A nanobody against a bacterial KTSC domain-containing protein

Let's begin with a tyrosine. It sits in a loop of our target, a bacterial KTSC domain-containing protein, with a proline next door, and the two offer a binder a ring-shaped surface in a site otherwise rich in arginine. Our binder is a nanobody of 124 residues.

Here is the target sequence: MRRVPTESSAVSSVGYDPKTRSLDVEYAGGIVYRYYPVPDRVWRQLLAAESKGRFVNARIRDAYPFRRLG

And here is the starting nanobody: EVQLVESGGGLVRAGGSLRLSCAASLRTFSSDDYIMGWFRQDPGKEREFVAAIHWSDGSTSYPDSVKGRFTISKDNARNAVYLQMNNLKPEDTAVYYCAVLRYEDESDPYKEYWGQGTQVTVSS

Here is the predicted structure of the unmutated complex.
């Protein structure tokens, strides 16, 4: 999965795999969480968001099952 | 085909507890690469994630709204999950749905299976 850097201090990068509907979020400090299943439309909204860190906190973090990747 | 049967819902006073059960009639997969969990929905609102457990390693996840109050557990032999709900609040009133979410590598498509739902009502 490819991740793109963000401008957020709390979220370092984000990536999405539409085949598995998996959203990977790298937080400051290098911890990566995988959220799934995340709809493709929510990924597009995240990409368009003014603040990706705020979007993740408001729309992702408490909305989808997740596990820590490492 | 996967069939999910929820039970354990009902009416309870605020501060009380309920335990939900969900049994899955699954075909044996060659892999335990799936999530079993609970979602809830009020009329007129979108379905909300409540609790999930990854079958392979037992790792759990919860939204902040229920963390510390709800606990998901599994029974491998019965292909079942349980949701212990403590310190219930009127805001927890909803239809609770059991789900199996089969995530995959590049060769298998993603699949979702949902139960019929069980009503939980928390009175003040």
């Amino acid at each position: 999965m490819r991740r793109v850097p963000t401008e957020s201090s709390a979220v370092s990068s984000v990536g999405y795999d539409p085949k598995t509907r998996s959203l990977d979020v790298e937080y400051a400090g290098g911890i990566v969480y995988r959220y799934y299943p995340v709809p493709d439309r929510v990924w597009r909204q995240l990409l368009a968001a003014e603040s990706k860190g705020r979007f993740v906190n408001a729309r992702i973090r408490d909305a989808y099952p997740f596990r820590r990747l490492g | 085909e996967v069939q999910l049967v929820e039970s354990g819902g009902g009416l309870v006073r605020a501060g009380g507890s309920l335990r939900l059960s969900c049994a899955a009639s699954l075909r044996t997969f060659s892999s335990d690469d799936y999530i079993m969990g609970w979602f809830r929905q009020d009329p007129g609102k979108e379905r909300e994630f409540v609790a999930a457990i990854h079958w392979s390693d037992g790792s759990t996840s919860y939204p902040d709204s229920v963390k510390g109050r709800f606990t998901i557990s599994k029974d491998n032999a019965r292909n079942a999950v349980y949701l212990q709900m403590n310190n219930l609040k009127p805001e927890d009133t909803a239809v609770y749905y059991c789900a199996v979410l089969r995530y995959e590598d590049e060769s298998d498509p993603y699949k979702e299976y949902w139960g019929q739902g069980t009503q939980v009502t928390v009175s003040s």

Every structure and every change in binding comes from computation, and none has been checked by experiment. Numbering runs sequentially along each chain, with no antibody scheme.

At the outset, binder I35, L101, Y103 and Y110 gather around that pair, target Y36 and P37. The nanobody's framework and CDR2 cover a second stretch, target D62 to R67. Each variant is made from the best design so far, which we'll call the parent.

With Y110→T in CDR3, the binder's predicted hold on the target tightens. The tyrosine lies against target R21, Y36 and P37. The threonine gives up Y36 and P37, stays against R21, and adds a backbone hydrogen bond to it. Perhaps a smaller side chain lets the loop settle better beside the arginine. We carry T110 forward.

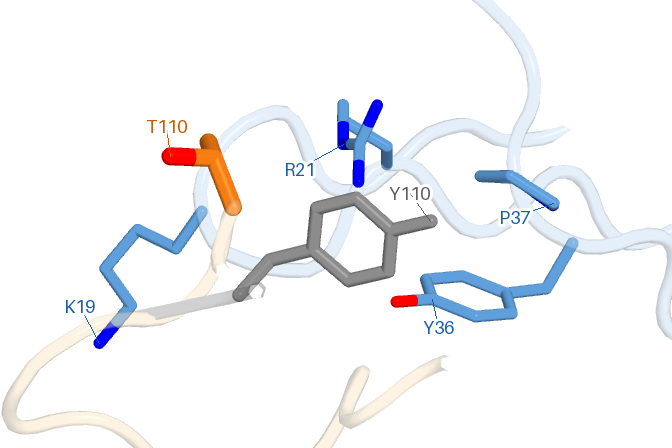
Y110→T near target K19, R21, Y36 and P37, with the old side chain in gray, the new one in orange and target residues in blue. Here and below, any dashes link polar atoms that lie close in one sampled model; the discussion ignores those that don't recur across predictions.

The H54→F/T110→Y variant shows reduced binding in the prediction. In CDR2, phenylalanine keeps the histidine's contact with target R67 and also reaches F66. The restored tyrosine touches target R21 and P37, and trades the hydrogen bond to R21 for one between its backbone and that of K19. Undoing the previous gain may be explanation enough, though we can't separate the two mutations.

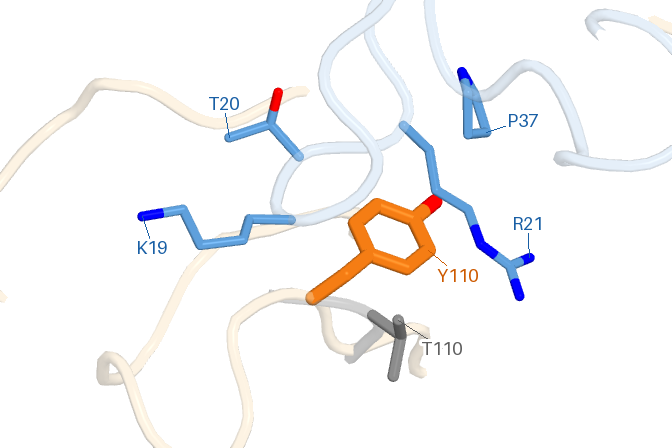
T110→Y with target K19, T20, R21 and P37.

Relative to the parent, I35→V/L101→F strengthens the modelled association. In CDR1, valine keeps the contact with target Y36 and adds P65. In CDR3, phenylalanine meets target Y36 and P37, as the parent's leucine does, and elsewhere binder H54 picks up target F66. An aromatic ring plausibly suits the tyrosine and proline rings better than leucine, but the credit belongs to the pair. Both mutations stay.

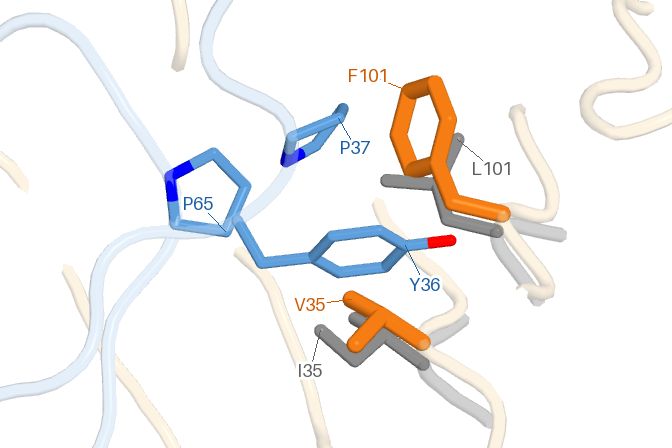
I35→V/L101→F beside target Y36, P37 and P65.

Against this new parent, H54→W makes the predicted interaction weaker. Histidine rests on target F66 and R67, while tryptophan spreads to Y36 and P65 as well. So the contacts alone don't explain the loss. The bulky indole may unsettle its neighbours, and touching more of the target need not mean fitting it better.

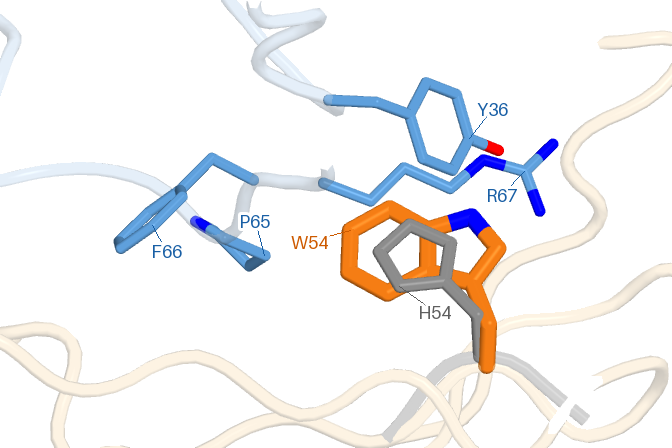
H54→W among target Y36, P65, F66 and R67.

With D33→S/F101→V, the computed hold loosens sharply. In the parent, D33 of CDR1 just grazes target R67, and F101 lies on target Y36 and P37. The variant can't be placed reliably on the target, so we have no new contacts to read. Valine may be too short to replace the ring, although a negative charge disappears too.

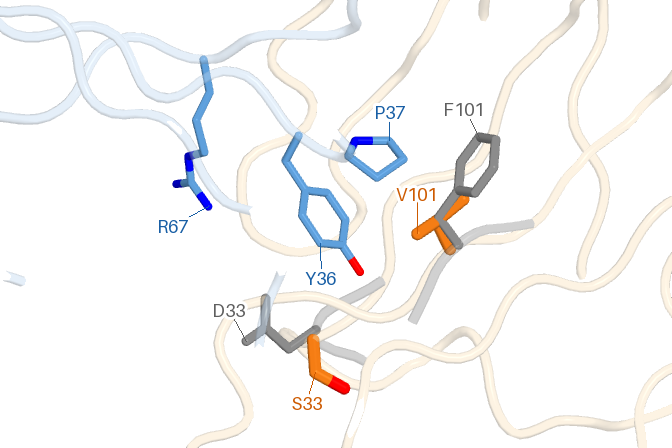
D33→S/F101→V with target Y36, P37 and R67.

The F101→Y/R102→G variant shows greatly reduced predicted binding. Tyrosine still meets target Y36 and P37, but glycine loses the backbone hydrogen bond that binder R102 makes to Y36, and finds no lasting contact. Glycine could make CDR3 too flexible, or the added hydroxyl could be awkward to bury. Either may contribute.

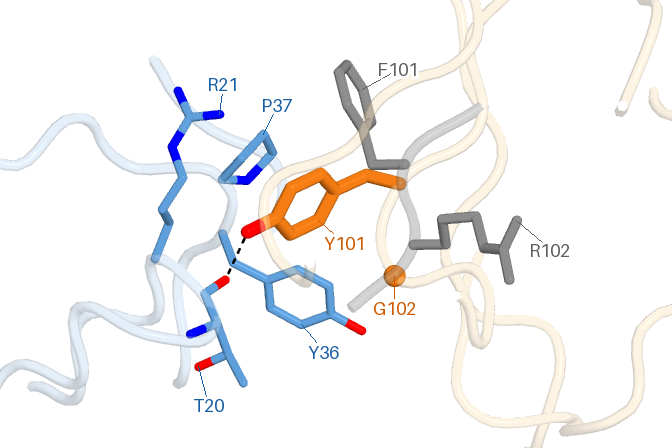
F101→Y/R102→G near target T20, R21, Y36 and P37.

Compared with the parent, D33→N weakens the computed association. Aspartate only brushes target R67, and asparagine has no persistent contact at all. Since the two are nearly the same shape, a reasonable inference is that the charge matters, attracting the arginine even without a close salt bridge.

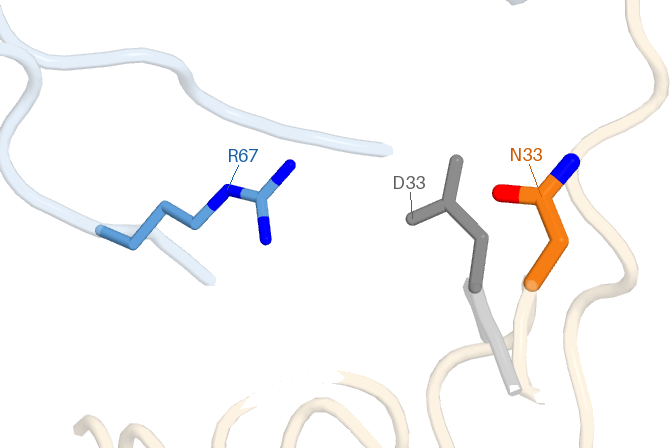
D33→N and target R67.

At the same position, D33→Y makes the modelled interaction weaker than the parent's. The faint contact with target R67 goes, and the large ring finds nothing steady in its place. That fits the charge argument, since serine, asparagine and tyrosine are all neutral.

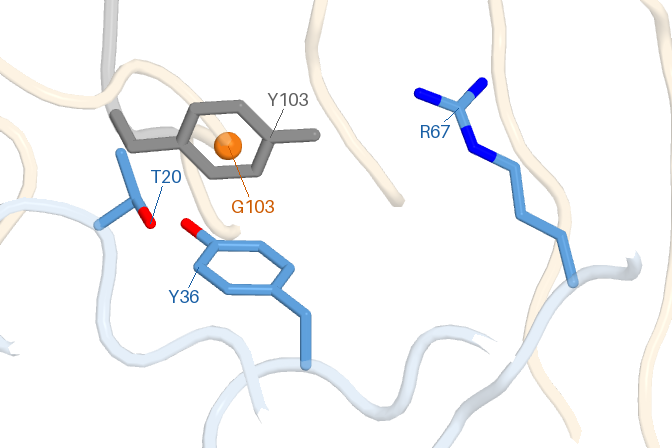
Y103→G laid onto the earlier design's pose, with target T20, Y36 and R67.

Before that variant can be interpreted, its order needs to be clear: A52→D/Y103→G comes between D33→N and D33→Y, from the same parent. With this pair, the predicted hold loosens a great deal. The parent's A52, in CDR2, sits against target P65, and its Y103, in CDR3, covers target T20 and Y36. No dependable arrangement emerges for the variant. Pressing a charge against proline could be costly, as could stripping a side chain from the loop.

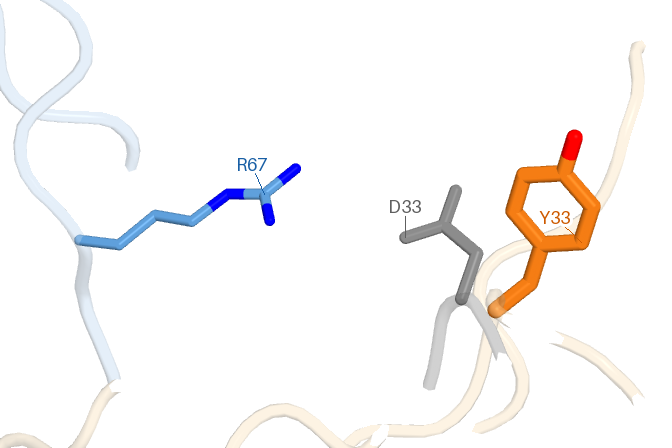
D33→Y and target R67.

The S59→Y/E112→D variant shows improved binding in the calculation. Serine in CDR2 hardly reaches target R67, whereas tyrosine lies along it and hydrogen-bonds to the backbone of R68. In CDR3, the shorter aspartate preserves the salt bridge to target R21. Meanwhile, target F66 gains contact with binder F49 and loses it with binder H54. A ring against arginine is an appealing explanation, but neither mutation is tested alone. Both enter the parent.

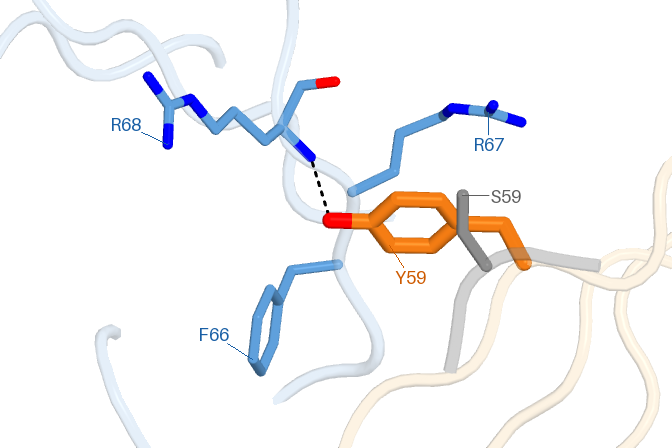
S59→Y beside target F66, R67 and R68.

Relative to that parent, V35→S/Y103→N weakens the predicted association. Serine drops the valine's contact with target Y36. Asparagine still touches target T20 and Y36, but the backbone hydrogen bond to Y36 is gone. Both changes thin the cover around the target's tyrosine, which may account for the result.

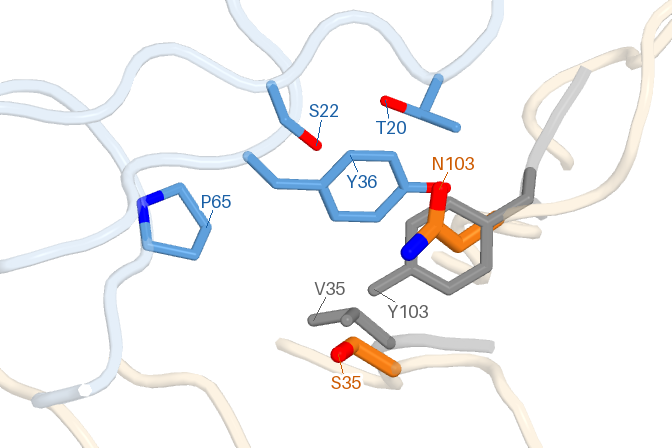
V35→S/Y103→N with target T20, S22, Y36 and P65.

F101→T/Y103→W makes the computed interaction much weaker than the parent's. Threonine remains against target Y36 and P37. Tryptophan keeps target T20 and Y36 and extends to R34, but lacks the backbone hydrogen bond, and binder F49 slips off target F66. I suspect that a small polar side chain is a poor substitute for phenylalanine, though the tryptophan may share the blame.

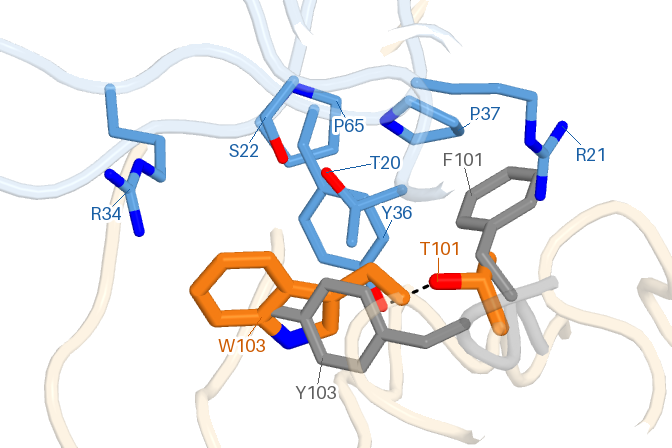
F101→T/Y103→W among target T20, R21, S22, R34, Y36, P37 and P65.

With A52→V/Y103→V, the modelled hold loosens. V52 meets target P65 just as alanine does, while V103 loses target T20 and the hydrogen bond, and only skims Y36. Binder S107 now touches target T20 and pairs its backbone with that of K19. Those gains apparently can't offset the retreat from Y36, or possible crowding at P65.

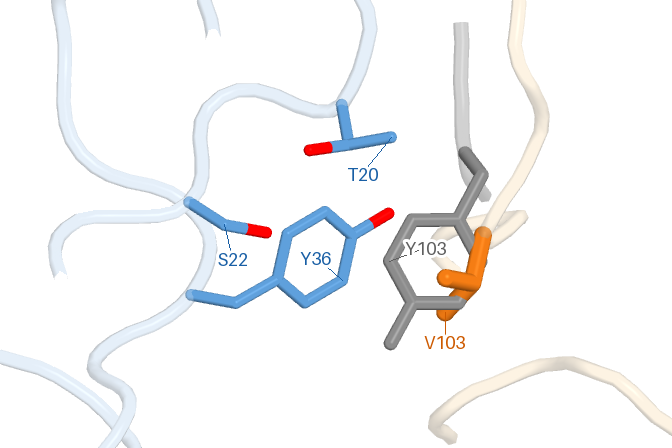
Y103→V near target T20, S22 and Y36.

The Y103→R variant shows essentially unchanged predicted binding. Arginine stays against target Y36, gives up T20 and the backbone hydrogen bond, and bonds to target S22 instead. It also brings its positive charge near target R34. Gains and costs seem to cancel, so a ring is evidently not essential here. The parent keeps its tyrosine.

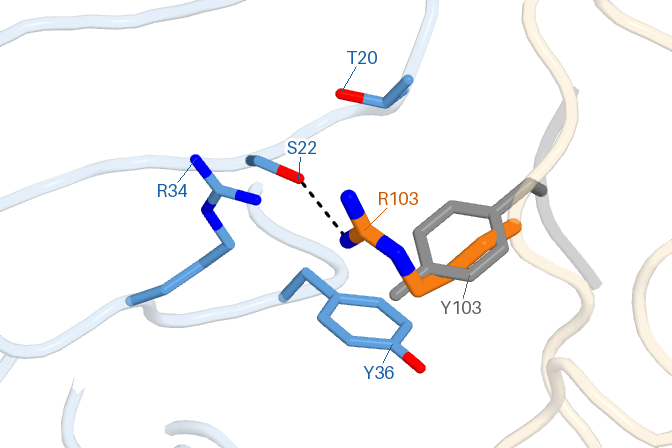
Y103→R with target T20, S22, R34 and Y36.

Set against the parent, D57→G/Y59→A weakens the computed association. Glycine removes the CDR2 salt bridge to target R67. Alanine scarcely reaches that arginine and can't supply the tyrosine's hydrogen bond to R68, and binder F49 loses target F66. The likely cause is the lost grip around R67, though we can't apportion it.

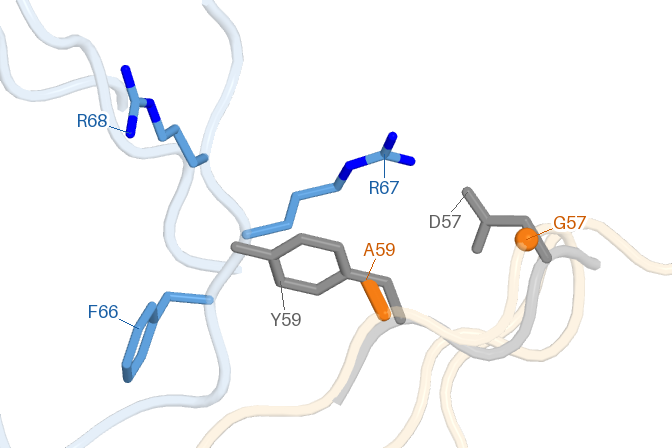
D57→G/Y59→A beside target F66, R67 and R68.

Relative to the parent, D57→S/F101→Y makes the predicted interaction far weaker. Serine forfeits the salt bridge to target R67, and tyrosine keeps target P37 but loses Y36. Both variants carrying Y101 fall steeply, which suggests the hydroxyl is unwelcome, although each has another mutation that could do harm.

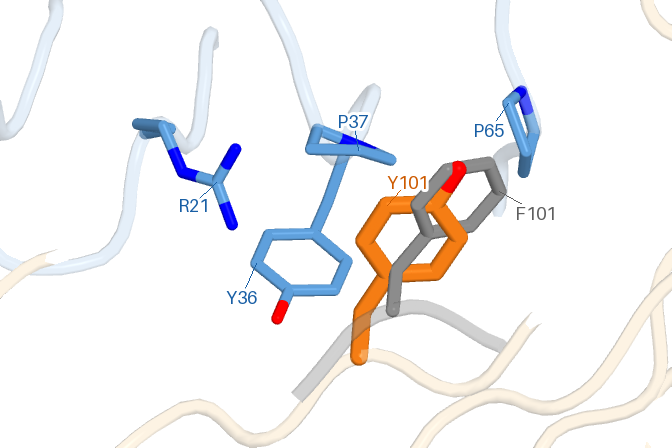
F101→Y near target R21, Y36, P37 and P65.

The best design, then, carries I35→V/S59→Y/L101→F/Y110→T/E112→D. It is predicted to bind far better than the starting nanobody, with moderate confidence in the modelled interface.

Here is its sequence: EVQLVESGGGLVRAGGSLRLSCAASLRTFSSDDYVMGWFRQDPGKEREFVAAIHWSDGYTSYPDSVKGRFTISKDNARNAVYLQMNNLKPEDTAVYYCAVFRYEDESDPTKDYWGQGTQVTVSS

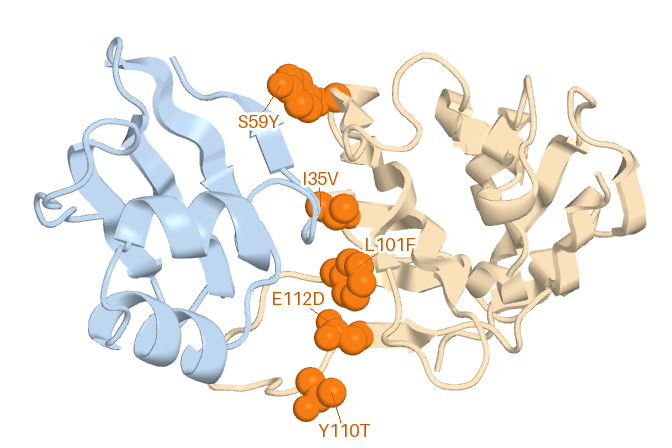
The whole final complex, with the target in pale blue, the binder in pale orange and side chains that differ from the start as orange spheres.

So what does this target want? Around target Y36 and P37, the predictions favor a largely nonpolar cover from binder V35, F101 and Y103, with backbone hydrogen bonds from positions 102 and 103. Arginine serves about as well at 103. Around target R67, they favor acidic and aromatic partners: binder D57 for the salt bridge, D33 nearby, and Y59 reaching on to the R68 backbone. Beside target R21, they favor threonine over tyrosine at binder position 110, with an acid retained at 112.

Along target R61 to F66, binder F39, F49, A52, S61, P63 and D64 complete the interface, though only A52 is ever varied. The predictions argue directly against tryptophan at binder position 54 and against neutralizing D33. With less certainty, because the mutations come in pairs, they also discourage replacing F101, enlarging or charging A52, putting glycine at 102, and trimming back V35, D57, Y59 or Y103.